A tyrosine on a beta strand of the target, a lipocalin-like domain-containing protein from Chitinophagaceae, offers a binder both an aromatic ring to lean on and a hydroxyl to hydrogen-bond with. The starting binder is a 70-residue miniprotein that lays two helices against this site. All structures and outcomes here are model predictions, and experiments might tell a different story.

Target: MKKTLFLMMFAATAFMACNKNEGKPTSESVGKVLQQKTWRMTIYFDDGNDKLTNYTGYAFTFSANNSVMAVRNFVTKYGSWKDSMITDTVTKTKVASFYMDFGNEKPFRDLNKNWEIVTKDTKSIHLRQKDKPVNPYDEIYFNLNY

Starting binder: SLEEMEAMLEEMIEKVEEREREIEAAMAENPGTELGEQLFAEFERNIAIYRELRKMKNAVLKLQKAAAAQ

The tyrosine is target Tyr141. Every replacement is made in the binder and compared with the baseline, the best design up to that point.

## Variant 1: positions 54 and 65

With Arg54Ile and Lys65Asp, the modelled interface deteriorates sharply, and no reliable binding pose emerges. In the baseline, Arg54 on the second helix lies against target Phe45 and forms a salt bridge with Glu139, which isoleucine cannot do. Lys65 has no lasting contact, so the bridge is the likelier loss, though the charge reversal may contribute.

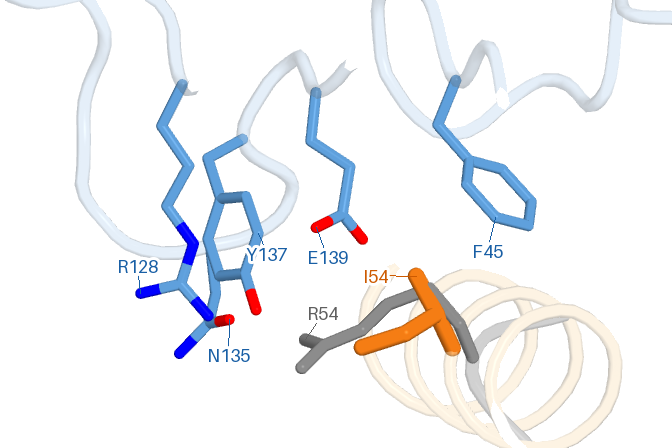
Arg54Ile overlaid on the baseline pose near target Phe45 and Glu139, with the old side chain gray, the new one orange and target residues blue. Here and below, any dashes link polar atoms that lie close in one sampled model; a bond that most other predictions lack is treated as absent in the text.

## Variant 2: positions 44 and 50

Glu44Arg with Tyr50Gln comes out far behind in the prediction. Glu44 normally pairs with target Arg40 and hydrogen-bonds to Asn143, while Tyr50 touches target Tyr141 and hydrogen-bonds to Glu139. The variant cannot be placed with confidence, perhaps because arginine now faces arginine, perhaps because the ring's packing is gone.

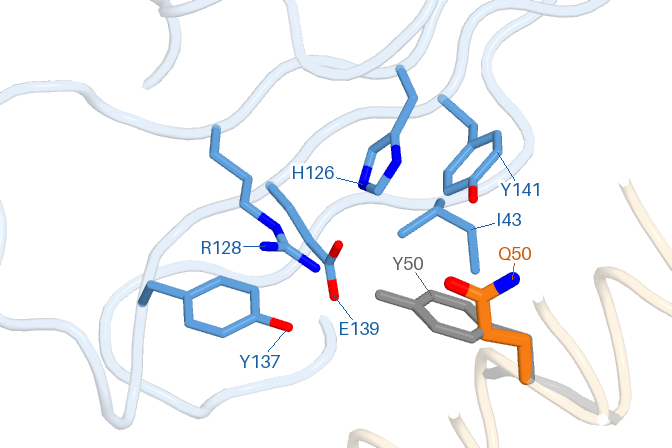
Tyr50Gln superimposed on the baseline pose, by target Glu139 and Tyr141.

## Variant 3: position 61

Leu61Ile leaves the prediction about level, and the baseline stands. Leucine rests on the target loop at Asn135 and Pro136, whereas isoleucine reaches only Asn135. The proline contact appears dispensable.

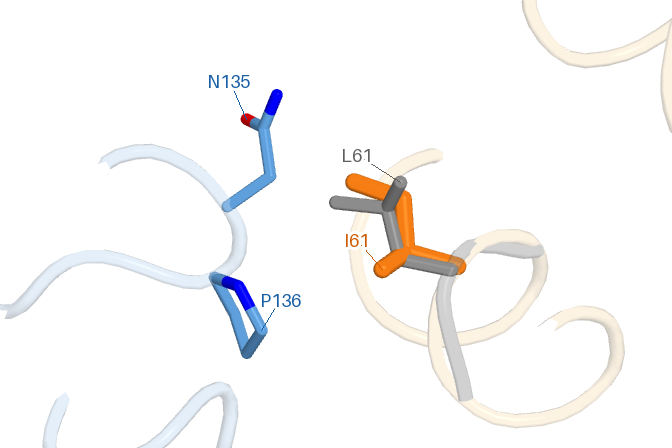
Leu61Ile beside target Asn135 and Pro136.

## Variant 4: position 21

After Arg21Glu, the modelled interface is essentially as good as before. Neither side chain at this first-helix position engages the target steadily, which probably explains why reversing the charge is tolerated. Binder Phe40 picks up target Leu144, but the replacement is not kept.

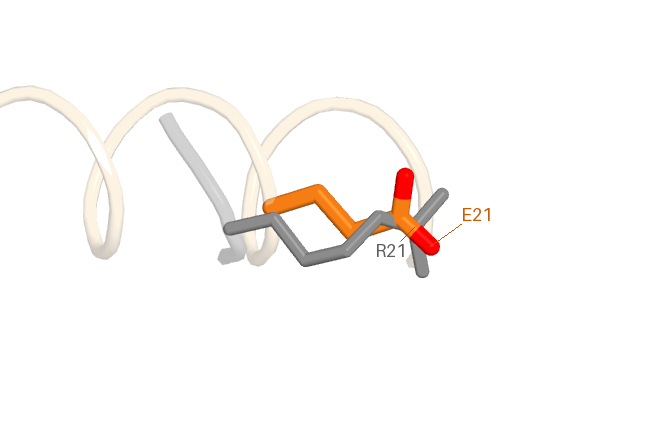
Arg21Glu, with no target residue near enough to draw.

## Variant 5: positions 62 and 65

Combining Lys62Glu and Lys65Leu gives what is expected to be a much weaker binder, with no dependable pose. Lys62 donates a hydrogen bond to target Asn49, a role glutamate cannot fill. Both replacements also remove positive charge, and their effects cannot be separated.

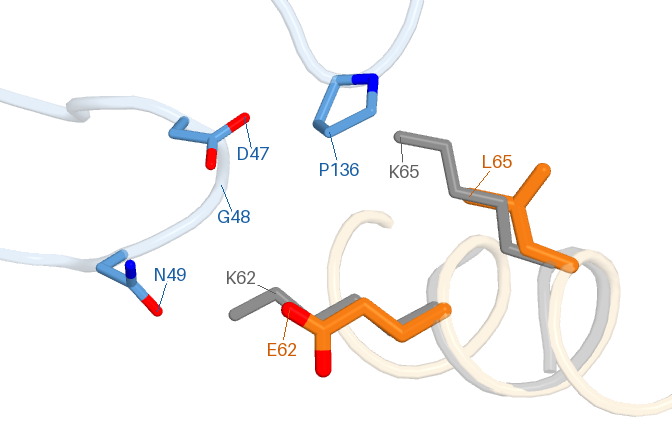
Lys62Glu and Lys65Leu laid onto the baseline pose near target Asp47, Gly48 and Asn49.

## Variant 6: position 27

Met27Asp comes out roughly even in the prediction and is not adopted. Aspartate keeps methionine's contact with target Lys123 and adds a salt bridge, while binder Arg54 gains a hydrogen bond to target Asn135. An exposed ion pair often earns little, because water already solvates both charges well.

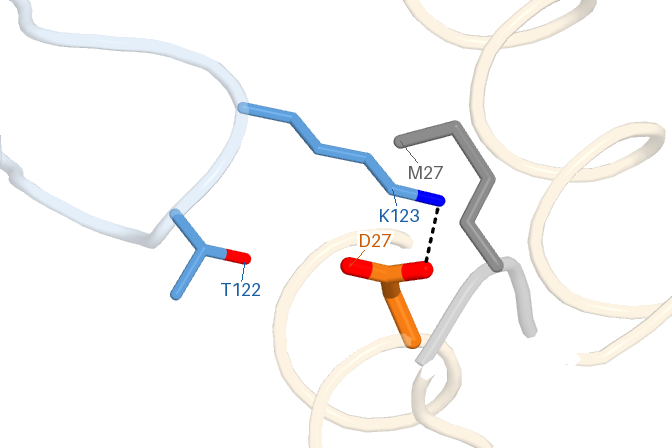
Met27Asp next to target Thr122 and Lys123.

## Variant 7: positions 24, 47 and 50

With Glu24Arg, Ile47Leu and Tyr50Leu, the modelled interface improves, and this becomes the baseline. Glu24 sat close to the like charge of target Asp121. Arginine turns that into a salt bridge, leans on target Thr119 and Ser124, and hydrogen-bonds to the serine's side chain and backbone.

Leu47 preserves the packing on target Ile43 and Tyr141. Leu50 stays on Tyr141 but gives up Glu139, so that hydrogen bond is evidently optional here. Binder Phe40 adds contacts with target Asn143 and Leu144. Arg24 is the most persuasive explanation, but no replacement is tested alone.

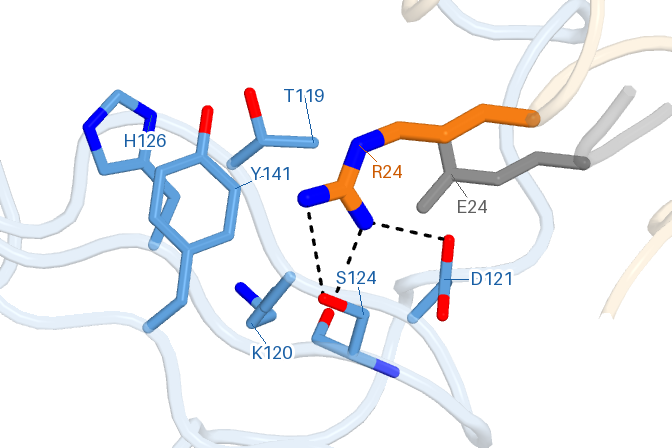
Glu24Arg among target Thr119, Asp121 and Ser124.

## Variant 8: positions 40, 50 and 51

Phe40Leu, Leu50Ala and Arg51Ser together fall far behind in the prediction, leaving no trustworthy pose. All three shrink a contacting side chain. In the baseline, Phe40 spans target Lys123, Asn143, Leu144 and Tyr146, and Leu50 meets Tyr141. Arg51 lies across target Ile43, Phe45 and Leu52 while pairing with Asp50. Too much packing is probably lost at once.

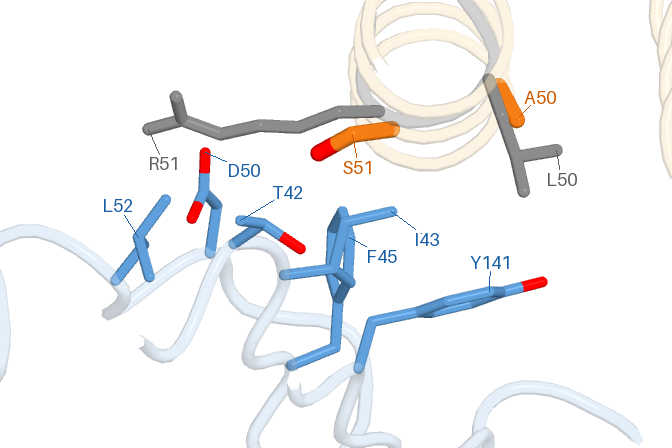
Arg51Ser and Leu50Ala overlaid on the baseline pose, facing target Ile43, Phe45, Asp50, Leu52 and Tyr141.

## Variant 9: position 55

Lys55Arg is expected to make a stronger binder and is carried forward. Lysine already touches target Phe45 and Asp50; arginine retains both and forms a salt bridge with the aspartate. Since the charge is unchanged, the gain plausibly comes from the reach and shape of the guanidinium group.

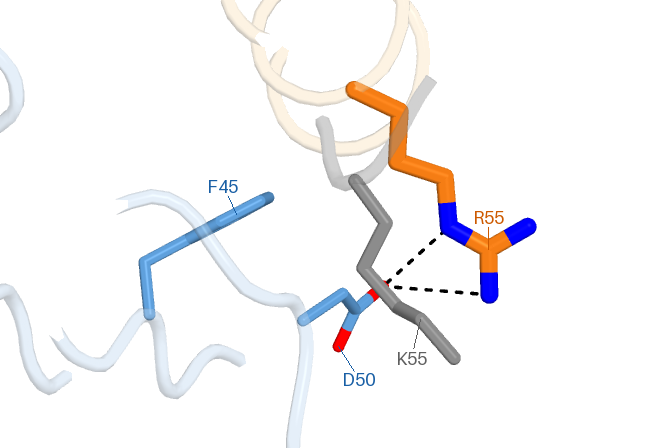
Lys55Arg against target Phe45 and Asp50.

## Variant 10: positions 35 and 43

Under Leu35Tyr and Phe43Leu, the modelled interface deteriorates badly. Position 35 has no regular target contact either way. Phe43 rests on target Ser124, which leucine only grazes, and a contact gained between binder Met27 and target Lys123 does not compensate. The missing ring is the natural suspect.

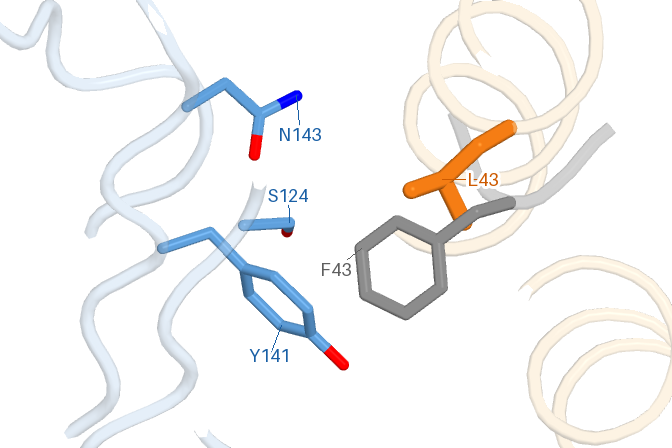
Phe43Leu near target Ser124, Tyr141 and Asn143.

## Variant 11: position 47

Leu47Met comes out a long way behind in the prediction. Methionine still meets target Ile43 and Tyr141 and even reaches Asn143, but the binder shifts position. The longer, unbranched chain may fit poorly where the branched isoleucine and leucine both sit comfortably.

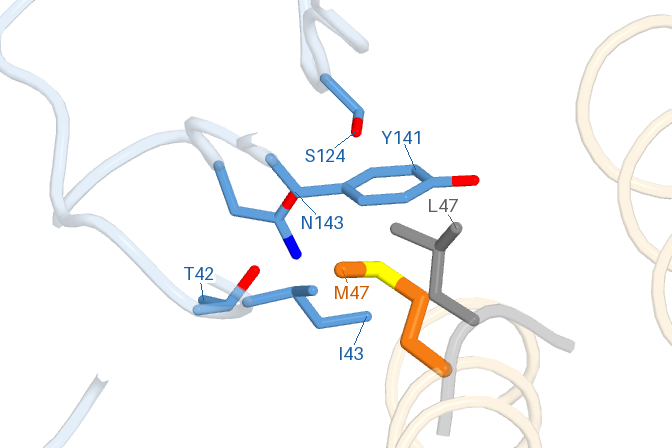
Leu47Met amid target Ile43, Tyr141 and Asn143.

## Variant 12: position 43

Phe43Thr is expected to be a far weaker binder, and its pose is uncertain. Threonine is much smaller than the ring that covered target Ser124, and it suits a helix less well. Together with the leucine result, this single replacement suggests that position 43 needs aromatic bulk.

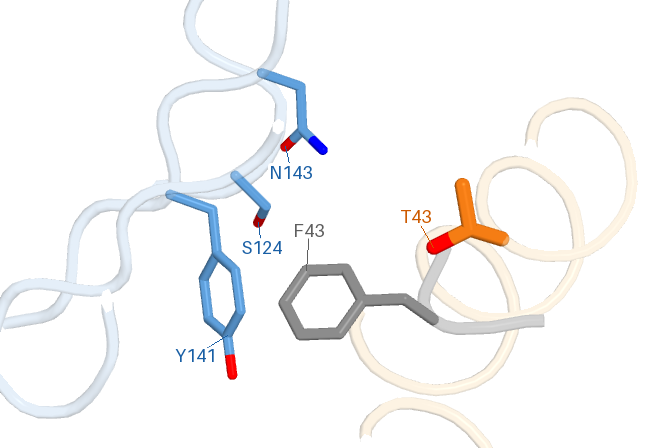
Phe43Thr with target Ser124, Tyr141 and Asn143.

## Variant 13: positions 24 and 31

The modelled interface deteriorates severely with Arg24Gln and Pro31Ile, and no convincing pose remains. Glutamine cannot reproduce the salt bridge to target Asp121 and may fall short of Ser124. Pro31, in the loop between the binder's helices, touches target Glu22 and restricts the backbone, so its loss could matter too.

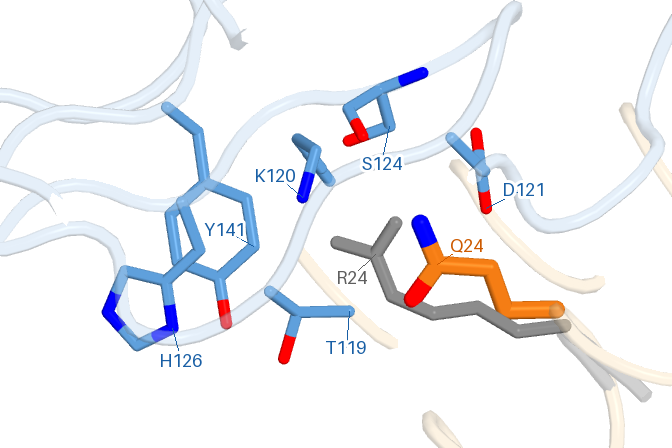
Arg24Gln superimposed on the baseline pose near target Thr119, Asp121 and Ser124.

## Variant 14: position 31

Pro31Tyr comes out behind in the prediction. The contact with target Glu22 gives way to one with Lys123, which also gains a salt bridge from binder Glu37. These contacts do not explain the setback; proline may help hold the loop in shape.

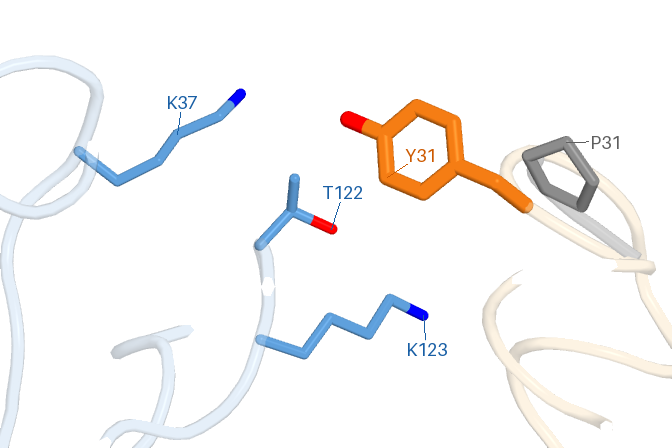
Pro31Tyr near target Lys37, Thr122 and Lys123, with the baseline binder laid onto the new pose.

## Variant 15: positions 6 and 57

Glu6Arg plus Lys57Leu improves the modelled interface, and both enter the baseline. Position 6 makes no steady contact, and position 57 only brushes target Asn135 before and after. Elsewhere, binder Glu17 regains the salt bridge to target Arg128 that it had at the start. Binder Arg54 gains target Tyr137 and a hydrogen bond to Asn135, losing its packing on Glu139 but keeping that salt bridge. The benefit seems indirect and cannot be assigned to either replacement.

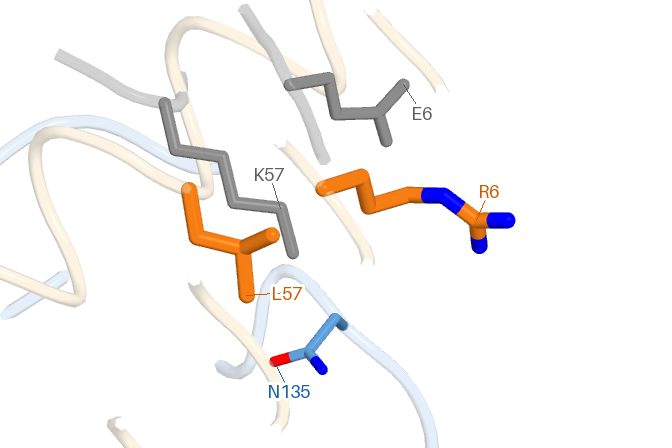
Lys57Leu and Glu6Arg, with target Asn135.

## Variant 16: positions 23 and 39

Ile23Val and Leu39Tyr yield what is expected to be a much weaker binder. Neither position contacts the target consistently, yet binder Glu20 loses its packing on target Tyr141, and binder Arg24 loosens its hold on target Ser124. The replacements may disturb how the two helices sit together.

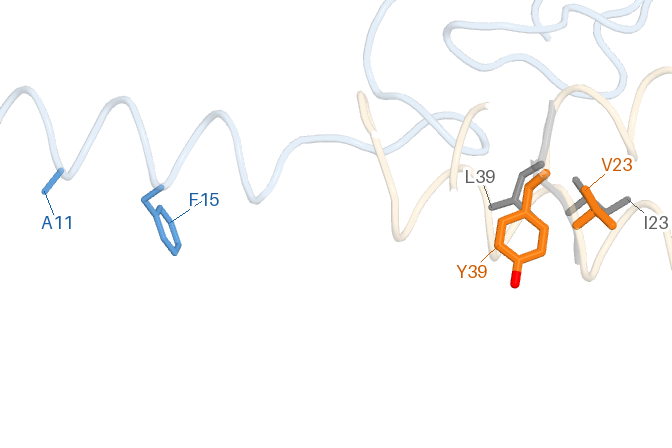
Ile23Val and Leu39Tyr, with target Ala11 and Phe15.

## Variant 17: positions 25, 29 and 57

Ala25Ile, Glu29Gln and Leu57Phe put the design far behind in the prediction. Positions 25 and 29 remain without stable contacts, and Phe57 loses the light touch on target Asn135. The binder moves, breaking Glu17's bridge to target Arg128, Arg24's packing on target Ser124 and Leu50's on target Ile43. Which replacement causes the shift is unclear.

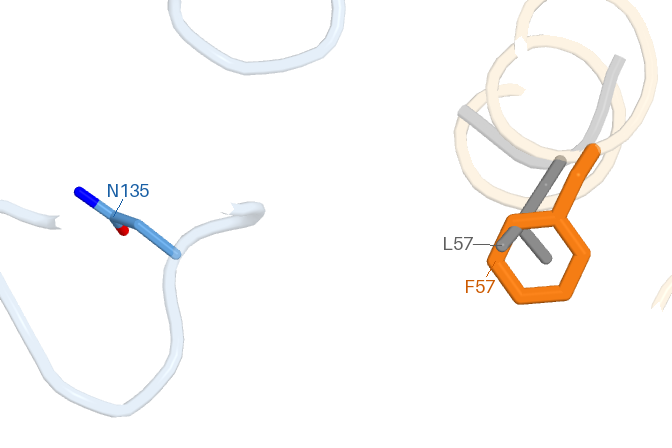
Leu57Phe beside target Asn135.

## Variant 18: positions 20 and 54

With Glu20Asp and Arg54Ala, the modelled interface deteriorates greatly and has no reliable pose. Glu20 hydrogen-bonds to target Tyr141, which the shorter aspartate may not reach. Alanine cannot supply Arg54's contacts with target Phe45, Asn135, Tyr137 and Glu139. Both variants lacking Arg54 fare badly, although each carries a second replacement.

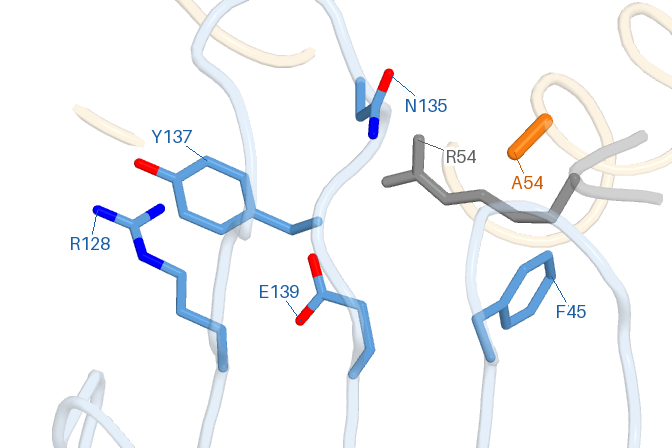
Arg54Ala near target Phe45, Asn135, Tyr137 and Glu139.

## What the target wants

The best design is variant 15, carrying Glu6Arg, Glu24Arg, Ile47Leu, Tyr50Leu, Lys55Arg and Lys57Leu. It comes out far ahead of the start in the prediction, with a confidently modelled interface.

Final binder: SLEEMRAMLEEMIEKVEEREREIRAAMAENPGTELGEQLFAEFERNLAILRELRRMLNAVLKLQKAAAAQ

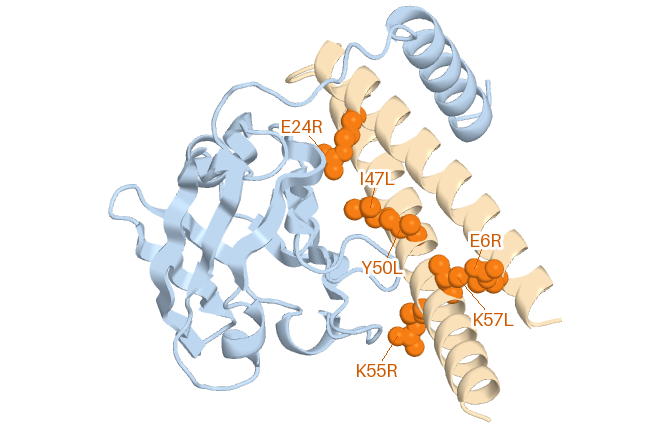
The final complex, with the target pale blue, the binder pale orange and side chains that differ from the start as orange spheres.

The predictions favor a hydrophobic center: branched side chains at binder positions 47 and 50 over target Ile43 and Tyr141, and phenylalanines at 43 and 40 against target Ser124 and Leu144, respectively. Around it they favor complementary charges. Binder arginines at 51 and 55 face target Asp50, Arg54 faces target Glu139, and all three lie on target Phe45. Binder Arg24 pairs with target Asp121, while glutamates at binder positions 17, 20 and 44 meet target Arg128, Tyr141 and Arg40.

Single replacements give the firmest guidance: prefer arginine to lysine at 55, and avoid threonine at 43, methionine at 47 and tyrosine for the loop proline. Combined replacements warn more tentatively against shrinking the contacting arginines, facing like charges together, removing the lysines at 62 and 65, or resizing hydrophobic residues that may brace the helices. Positions 21, 27 and 61 tolerate the replacements tried, with no clear predicted gain.